Student: The target is a tautomerase cis-CaaD-like domain-containing protein from Adineta steineri.

Target sequence: MPLYIIEHPTALLNMKQKEQICKEITRIHCDITSGLPSFVNVVFHTTDDNVEFVNNKLRHKSRIIGNIRADRSAEAREALINQINEAWLTIVGERCHFIALNEVKSENIAEDGIMLPASGKELEWLAKNMKTFEERAEKGEETSQDLLADLKAMQSKT

Starting binder: SNLSSEESEALFDEGMRLVAAIKRDDSPRLRRRLRRAIRRMSEGSGYVMLAYANHKGVSLKGVLK

Folding the sequences together gives this model.
């Protein structure tokens, strides 16, 4: 967690733009929330088959829905929205029509079968689950391998 | 690490107690105990303990290789 869902017409974004958007969303989210890249999910859905209305008129628009943990400050939520919008405009060359943040309580979220921590308990939660993460990484799970690499990189910065 | 999950949690809890003690009265003895505790942890748990200690204002260098 987080999970960013991007809806767009197929022709709006090529693969390079999707990679750039994903990289910028990941950077922006982690910079603002002190999160780890290994937990950031970005998903792209094409909308060409949708029947979509705006003002009761058929319109296909780009949309970003960010699902984030609850307990982020109002300032953090505003910064996420503004910086993602600016990155989108730069990469795509036109504004995103819509961005919204859904706040999800950590007790309503599990990732790979593990319930998420309360805000401010992330390090204790990592420690409690570390044997599981290390065992999964040894078995080749890429998400757990990425987490261990992120933790190593974070230690090197301090 | 050869530690059970319960042993790993207890060791991490000991590390947190040592960080709190160092914050109250920083000493070479307490820092040596914390370094020894970290070296008994798995590699991943050691990284997390270092991040925890740093977040609390207790910086340790050269503990993990």
């Amino acid at each position: 967690m987080p999970l960013y869902i991007i809806e767009h017409p197929t022709a709006l974004l090529n693969m390079k733009q999707k990679e750039q958007i994903c990289k910028e969303i990941t950077r922006i989210h982690c910079d603002i929330t002190s999160g780890l890249p290994s937990f950031v999910n970005v998903v792209f859905h094409t909308t060409d088959d949708n029947v979509e209305f705006v003002n009761n008129k058929l319109r296909h628009k780009s949309r970003i829905i960010g699902n984030i943990r609850a307990d982020r400050s109002a300032e953090a939520r505003e910064a996420l929205i503004n910086q993602i919008n600016e990155a989108w405009l730069t990469i795509v060359g036109e504004r995103c029509h819509f961005i919204a943040l859904n706040e999800v309580k950590s007790e309503n979220i599990a990732e790979d079968g593990i319930m998420l921590p309360a805000s401010g308990k992330e390090l204790e939660w990592l420690a409690k689950n570390m044997k599981t993460f290390e065992e999964r990484a040894e078995k080749g799970e890429e998400t757990s391998q990425d987490l261990l690499a992120d933790l190593k990189a974070m230690q090197s910065k301090t | 690490s050869n530690l059970s999950s319960e042993e790993s949690e207890a060791l991490f809890d000991e590390g947190m107690r040592l960080v709190a003690a160092i914050k109250r009265d920083d000493s070479p003895r307490l820092r040596r105990r914390l370094r020894r505790a970290i070296r008994r942890m798995s590699e991943g748990s050691g990284y997390v303990m270092l991040a925890y200690a740093n977040h609390k204002g207790v910086s340790l260098k050269g503990v993990l290789k």

Tutor: The structures and effects discussed here are a model's predictions, plausible but not verified by measurement.

Student: How does binding shift, if at all, with the Y47D mutation in the binder?

Tutor: It is predicted to shift sharply downward. Tyr47, on the binder's third helix, rests against the target's Leu151, Lys152 and Gln155. With aspartate there, the model finds no reliable way to place the binder. A short, charged side chain probably cannot cover the surface that the ring does. The starting design remains the baseline.

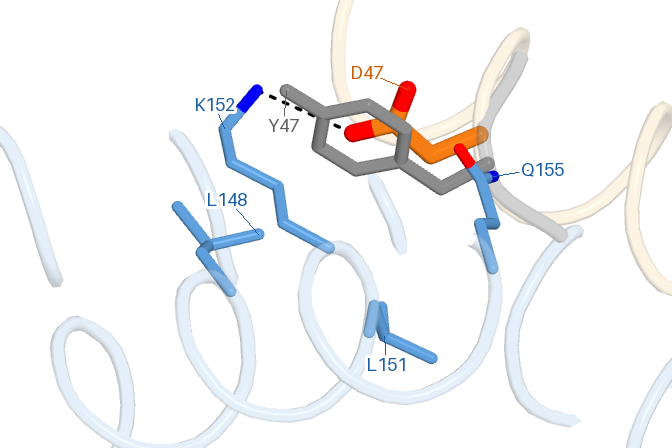
Y47D beside the target's Leu148, Leu151, Lys152 and Gln155, with the old side chain gray, the new one orange and target residues blue. Each close-up shows one of several predicted models, with close polar atoms joined by dashes; the text follows the consensus of the predictions, so the two can differ.

Student: Tell me what Y47W and H55R together do to affinity.

Tutor: They raise predicted affinity. Trp47 keeps the tyrosine's partners and also reaches the target's Leu148. Farther along the helix, His55 has no consistent contact, whereas Arg55 hydrogen-bonds to the backbone of the target's Gly120, lies against Leu123 and forms a salt bridge with Glu124. Either mutation could account for the gain, and both enter the baseline.

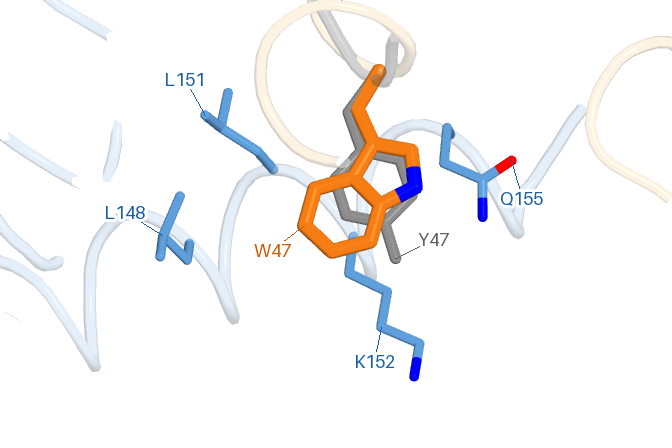
Y47W with the target's Leu148, Leu151, Lys152 and Gln155.

Student: If F12H and R55H were made, would binding suffer?

Tutor: Yes, it is expected to suffer badly. On the binder's first helix, His12 still meets the target's Ala127, as Phe12 does. His55, though, only grazes Leu123, without the hydrogen bond or salt bridge, and the binder's Ala51 loses Leu123 as well. Losing arginine's reach and charge is a likely cause, but the more polar ring at 12 may share the blame. Neither mutation is kept.

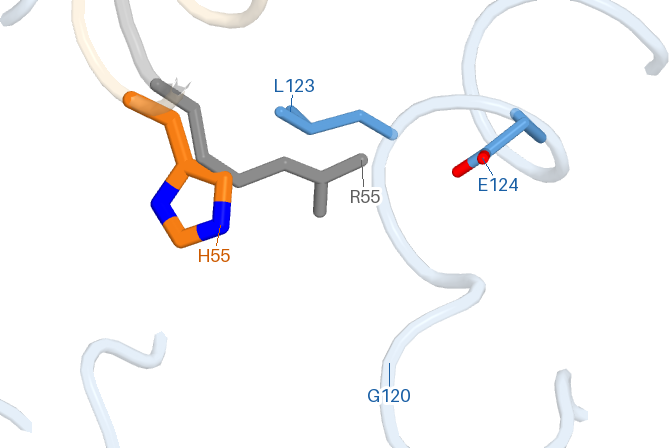
R55H with the target's Gly120, Leu123 and Glu124.

Student: Should the S45A design bind worse than the baseline?

Tutor: Yes, the prediction is worse. Ser45, on the third helix, lightly brushes the target's Ala127, Met130 and Glu134, and alanine brushes only Met130 and Glu134. The difference in contacts is small, but shrinking a side chain that scarcely reaches the target may leave the spot underfilled. Serine stays.

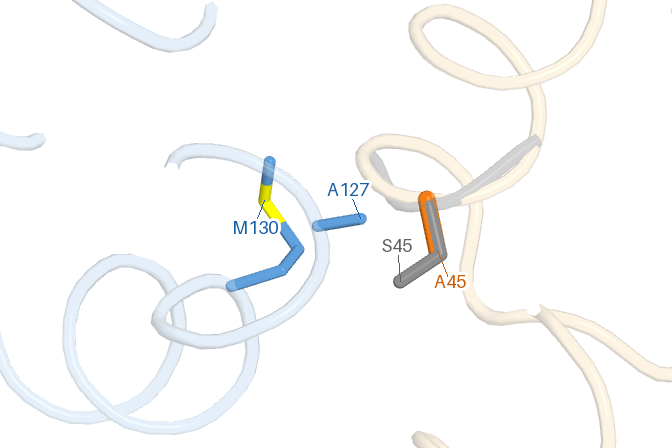
S45A with the target's Ala127 and Met130.

Student: Does binding shift with S5A?

Tutor: Not appreciably, in the model. Serine and alanine at this position on the first helix both just skim the target's Lys131, so the hydroxyl seems to contribute little. The baseline keeps Ser5.

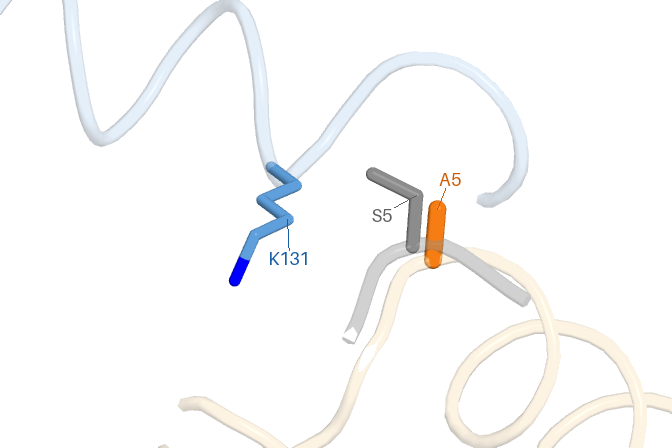
S5A with the target's Lys131.

Student: What does W47V do to affinity?

Tutor: It lowers the computed affinity. Valine holds on to the target's Leu151 and Gln155 but gives up Leu148 and Lys152. Being hydrophobic is apparently not enough here: the side chain also needs the breadth to span this stretch of target helix. Trp47 stays.

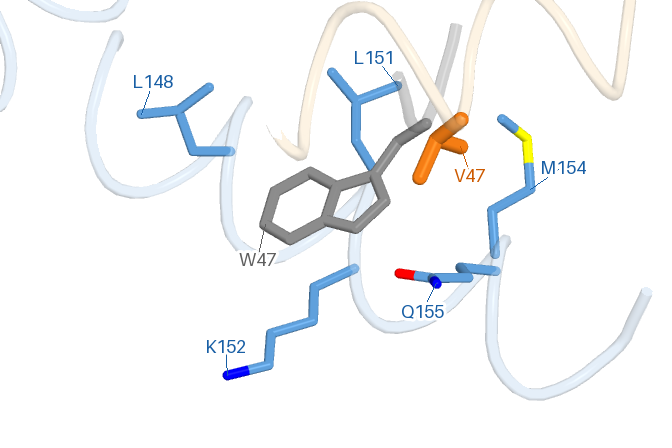
W47V with the target's Leu148, Leu151, Lys152, Met154 and Gln155.

Student: Would binding suffer with R55I?

Tutor: Yes, it is predicted to suffer. Isoleucine has only a glancing contact with the target's Leu123, and can neither donate a side-chain hydrogen bond to Gly120 nor pair with Glu124. As the only mutation here, it supports the idea that arginine itself matters, with its long stem and charged tip. Arg55 is retained.

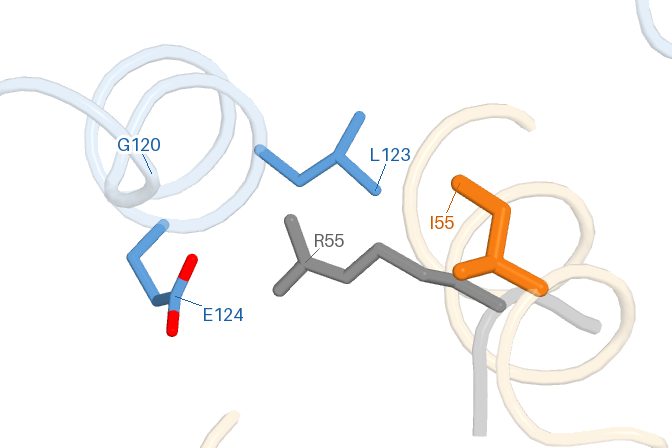
R55I with the target's Gly120, Leu123 and Glu124.

Student: Should a design with E9N, M16E and G44P bind worse than the baseline?

Tutor: No, it is expected to bind better. Gly44 offers a backbone hydrogen bond to the target's Glu134. Pro44 trades that for packing against Met130, Glu134 and Leu148, while the binder's Trp47 lets go of Leu148. Proline often suits the beginning of a helix, and its ring adds nonpolar surface.

On the first helix, Asn9 lies against the target's Lys128 just as Glu9 does. Glu16 replaces methionine's packing on the target's Glu124 with a nearby like charge, which would normally be unfavorable. Proline is a tempting explanation, but the effects cannot be separated. All three mutations join the baseline.

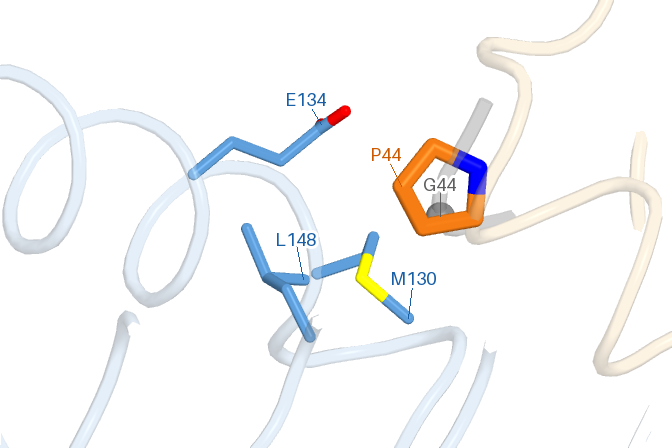
G44P with the target's Met130, Glu134 and Leu148.

Student: How does binding shift with W47F and Y52L?

Tutor: It shifts downward in the prediction. Phe47 keeps the target's Leu151 and Gln155 but misses Lys152. Leu52 sits against the target's Glu124, as Tyr52 does in the baseline. Elsewhere, the binder's Pro44 loses Glu134 and its Arg55 stops packing on Leu123, although its Ser1 gains a backbone hydrogen bond to Lys131. The smaller side chains may seat the third helix less well, but neither can be singled out. Both are dropped.

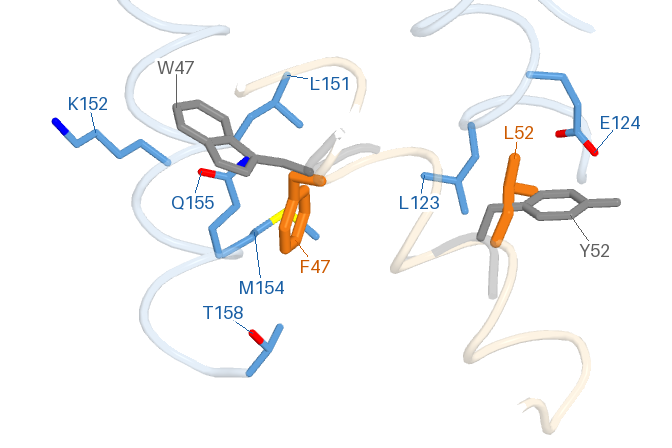
W47F and Y52L with target residues including Leu123, Glu124, Leu151, Lys152 and Gln155.

Student: Tell me what N54L does to affinity.

Tutor: It lowers predicted affinity. In the baseline, Asn54 on the third helix has no lasting contact, while leucine reaches Thr158, the last residue of the target chain. The contacts do not explain the decline, and an added contact evidently need not help. Asn54 stays.

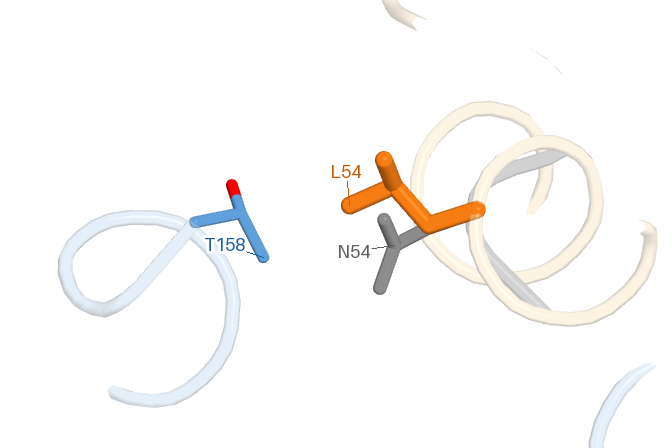
N54L with the target's Thr158.

Student: If L50I were made, would binding suffer?

Tutor: No, it should hold steady, according to the model. Leu50 touches the target's Gln155 in the starting design, but at this stage neither leucine nor isoleucine engages the target consistently. That probably explains why swapping such similar side chains matters little. The baseline is unchanged.

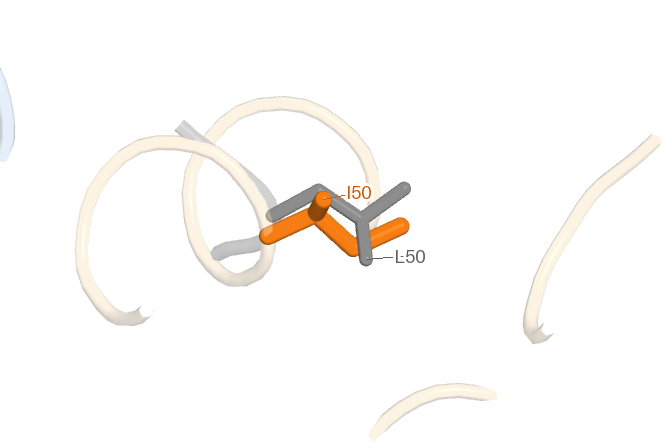
L50I, with no target residue near enough to be drawn.

Student: Should the design with L3K and E16G bind worse than the baseline?

Tutor: Yes, it is predicted to be worse. Position 3, in the binder's opening loop, hydrogen-bonds through its backbone to the target's Lys131 with either side chain. Gly16 removes the like charge near the target's Glu124 and makes no stable contact. Glycine could loosen the first helix, or Lys3 could be unwelcome near Lys131, but the contacts do not settle it. Neither is carried forward.

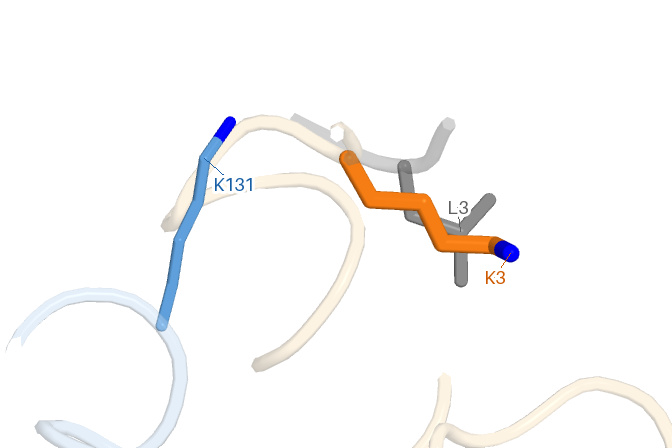
L3K with the target's Lys131.

Student: How does binding shift with P44A, W47D and R55I together?

Tutor: The predicted shift is steeply downward, and no dependable bound arrangement emerges. The design removes proline's ring from the target's Met130, Glu134 and Leu148, tryptophan's from Leu151, Lys152 and Gln155, and arginine's links to Gly120, Leu123 and Glu124. Asp47 and Ile55 each do harm alone in earlier designs, so this says little about Ala44. The baseline stands.

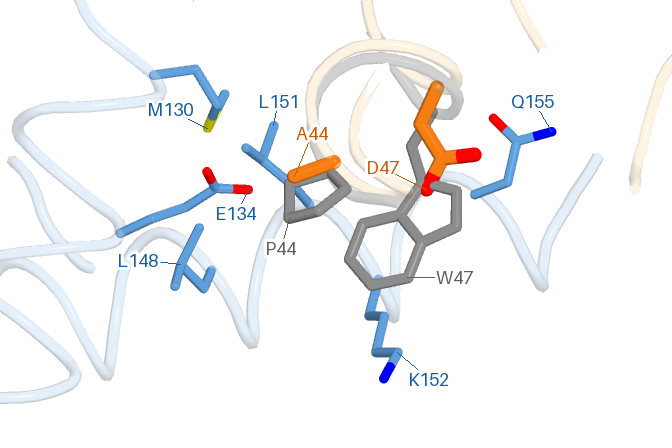
W47D and P44A with the target's Met130, Glu134, Leu148, Leu151, Lys152 and Gln155.

Student: What do L3W and W47T do to affinity?

Tutor: They lower the modelled affinity greatly. Trp3 preserves the backbone hydrogen bond to the target's Lys131, but Thr47 touches only Gln155, losing Leu151 and Lys152. New contacts from the binder's Ser1 to Lys131 and its Leu64 to Gln155 do not make up the loss. The result fits the other small residues at 47, though Trp3 may also contribute. Both are set aside.

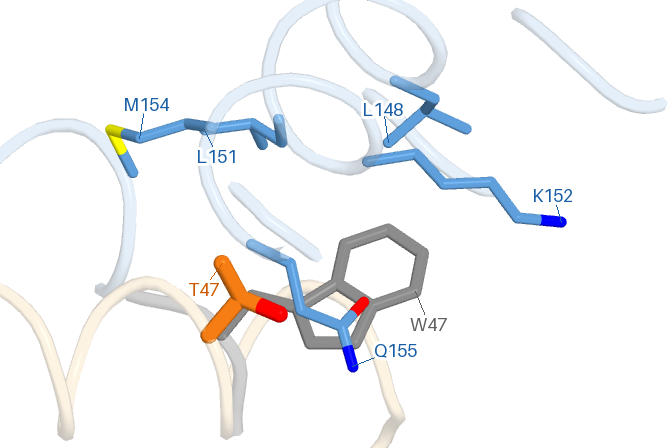
W47T with the target's Leu148, Leu151, Lys152, Met154 and Gln155.

Student: Would binding suffer with Y52A?

Tutor: Yes, severely, by the prediction. Tyr52 lays its side chain against the target's Glu124, whereas alanine merely grazes Leu123. Removing the ring probably leaves a gap next to the patch that the binder's Arg55 also uses. Tyr52 stays.

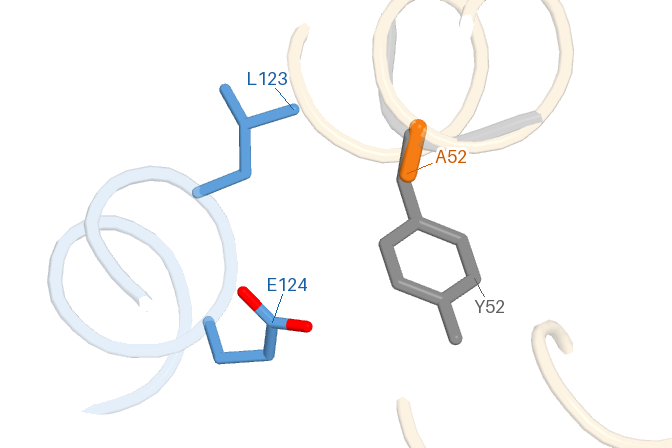
Y52A with the target's Leu123 and Glu124.

Student: Should E16L bind worse than the baseline?

Tutor: Yes, far worse in the model. Leucine removes the like charge beside the target's Glu124 but finds no firm contact, and the binder's Arg55 loses its hydrogen bond to Gly120. Position 16 may influence how Arg55 sits. That bond also forms with Met16, however, so it does not strictly need glutamate, and the size of the drop is hard to explain. Glu16 remains.

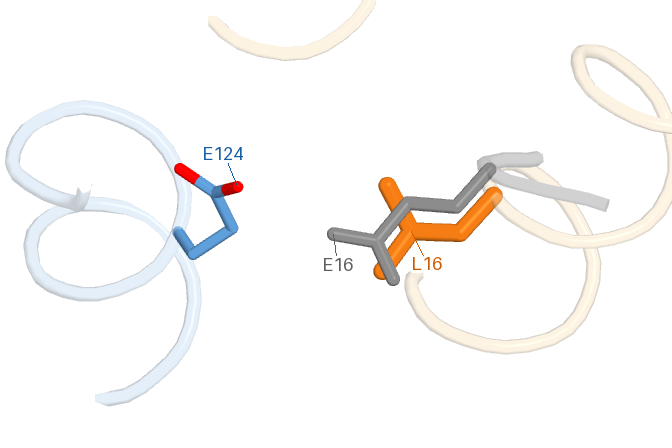
E16L with the target's Glu124.

Student: How does binding shift with S45L?

Tutor: It is predicted to shift upward. Ser45 only brushes the target's Met130 in the baseline, while leucine settles against both Ala127 and Met130. A larger nonpolar side chain seems to fill space that serine and alanine leave open. Leu45 is kept.

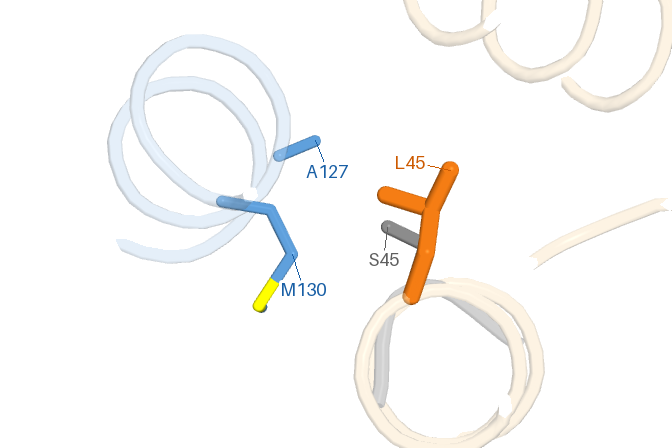
S45L with the target's Ala127 and Met130.

Student: Which design is best overall?

Tutor: This last one, which carries E9N, M16E, G44P, S45L, Y47W and H55R. It is predicted to bind far better than the starting design, and its interface is modelled with confidence.

Final binder: SNLSSEESNALFDEGERLVAAIKRDDSPRLRRRLRRAIRRMSEPLGWVMLAYANRKGVSLKGVLK

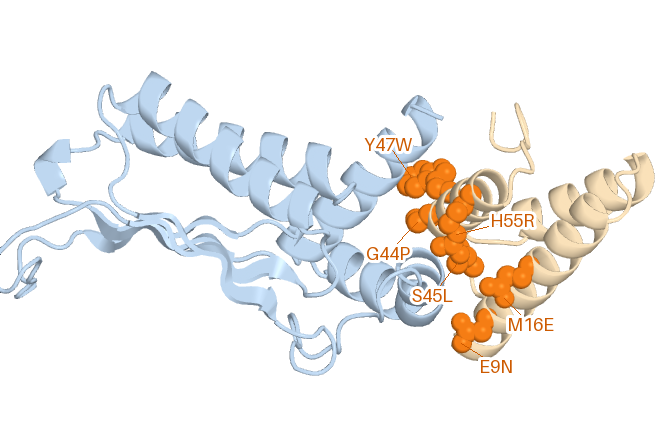
The whole final complex, with the target pale blue, the binder pale orange and side chains that differ from the start as orange spheres.

Student: So what does this target want from a binder?

Tutor: The predictions favor an interface carried mainly by the binder's third helix. They favor a broad aromatic residue at 47, here tryptophan, across the target's Leu151, Lys152 and Gln155. At 55 they favor arginine, which reaches Gly120, Leu123 and Glu124, with a bulky tyrosine nearby at 52. At 45 they favor a sizeable hydrophobic side chain against Ala127 and Met130.

The binder's Pro44, Val48 and Ala51 complete the nonpolar face, supported by Phe12 on Ala127 and by hydrogen bonds from Leu3 to Lys131 and Ser42 to Glu134, though none of these is tested alone. Positions 5 and 50 tolerate the conservative swaps tried.

The predictions argue against small or acidic residues at 47, alanine at 45 or 52, isoleucine at 55 and leucine at 16 or 54. They also caution against judging by a single contact, since both adding one at 54 and removing an apparent charge clash at 16 weaken predicted binding.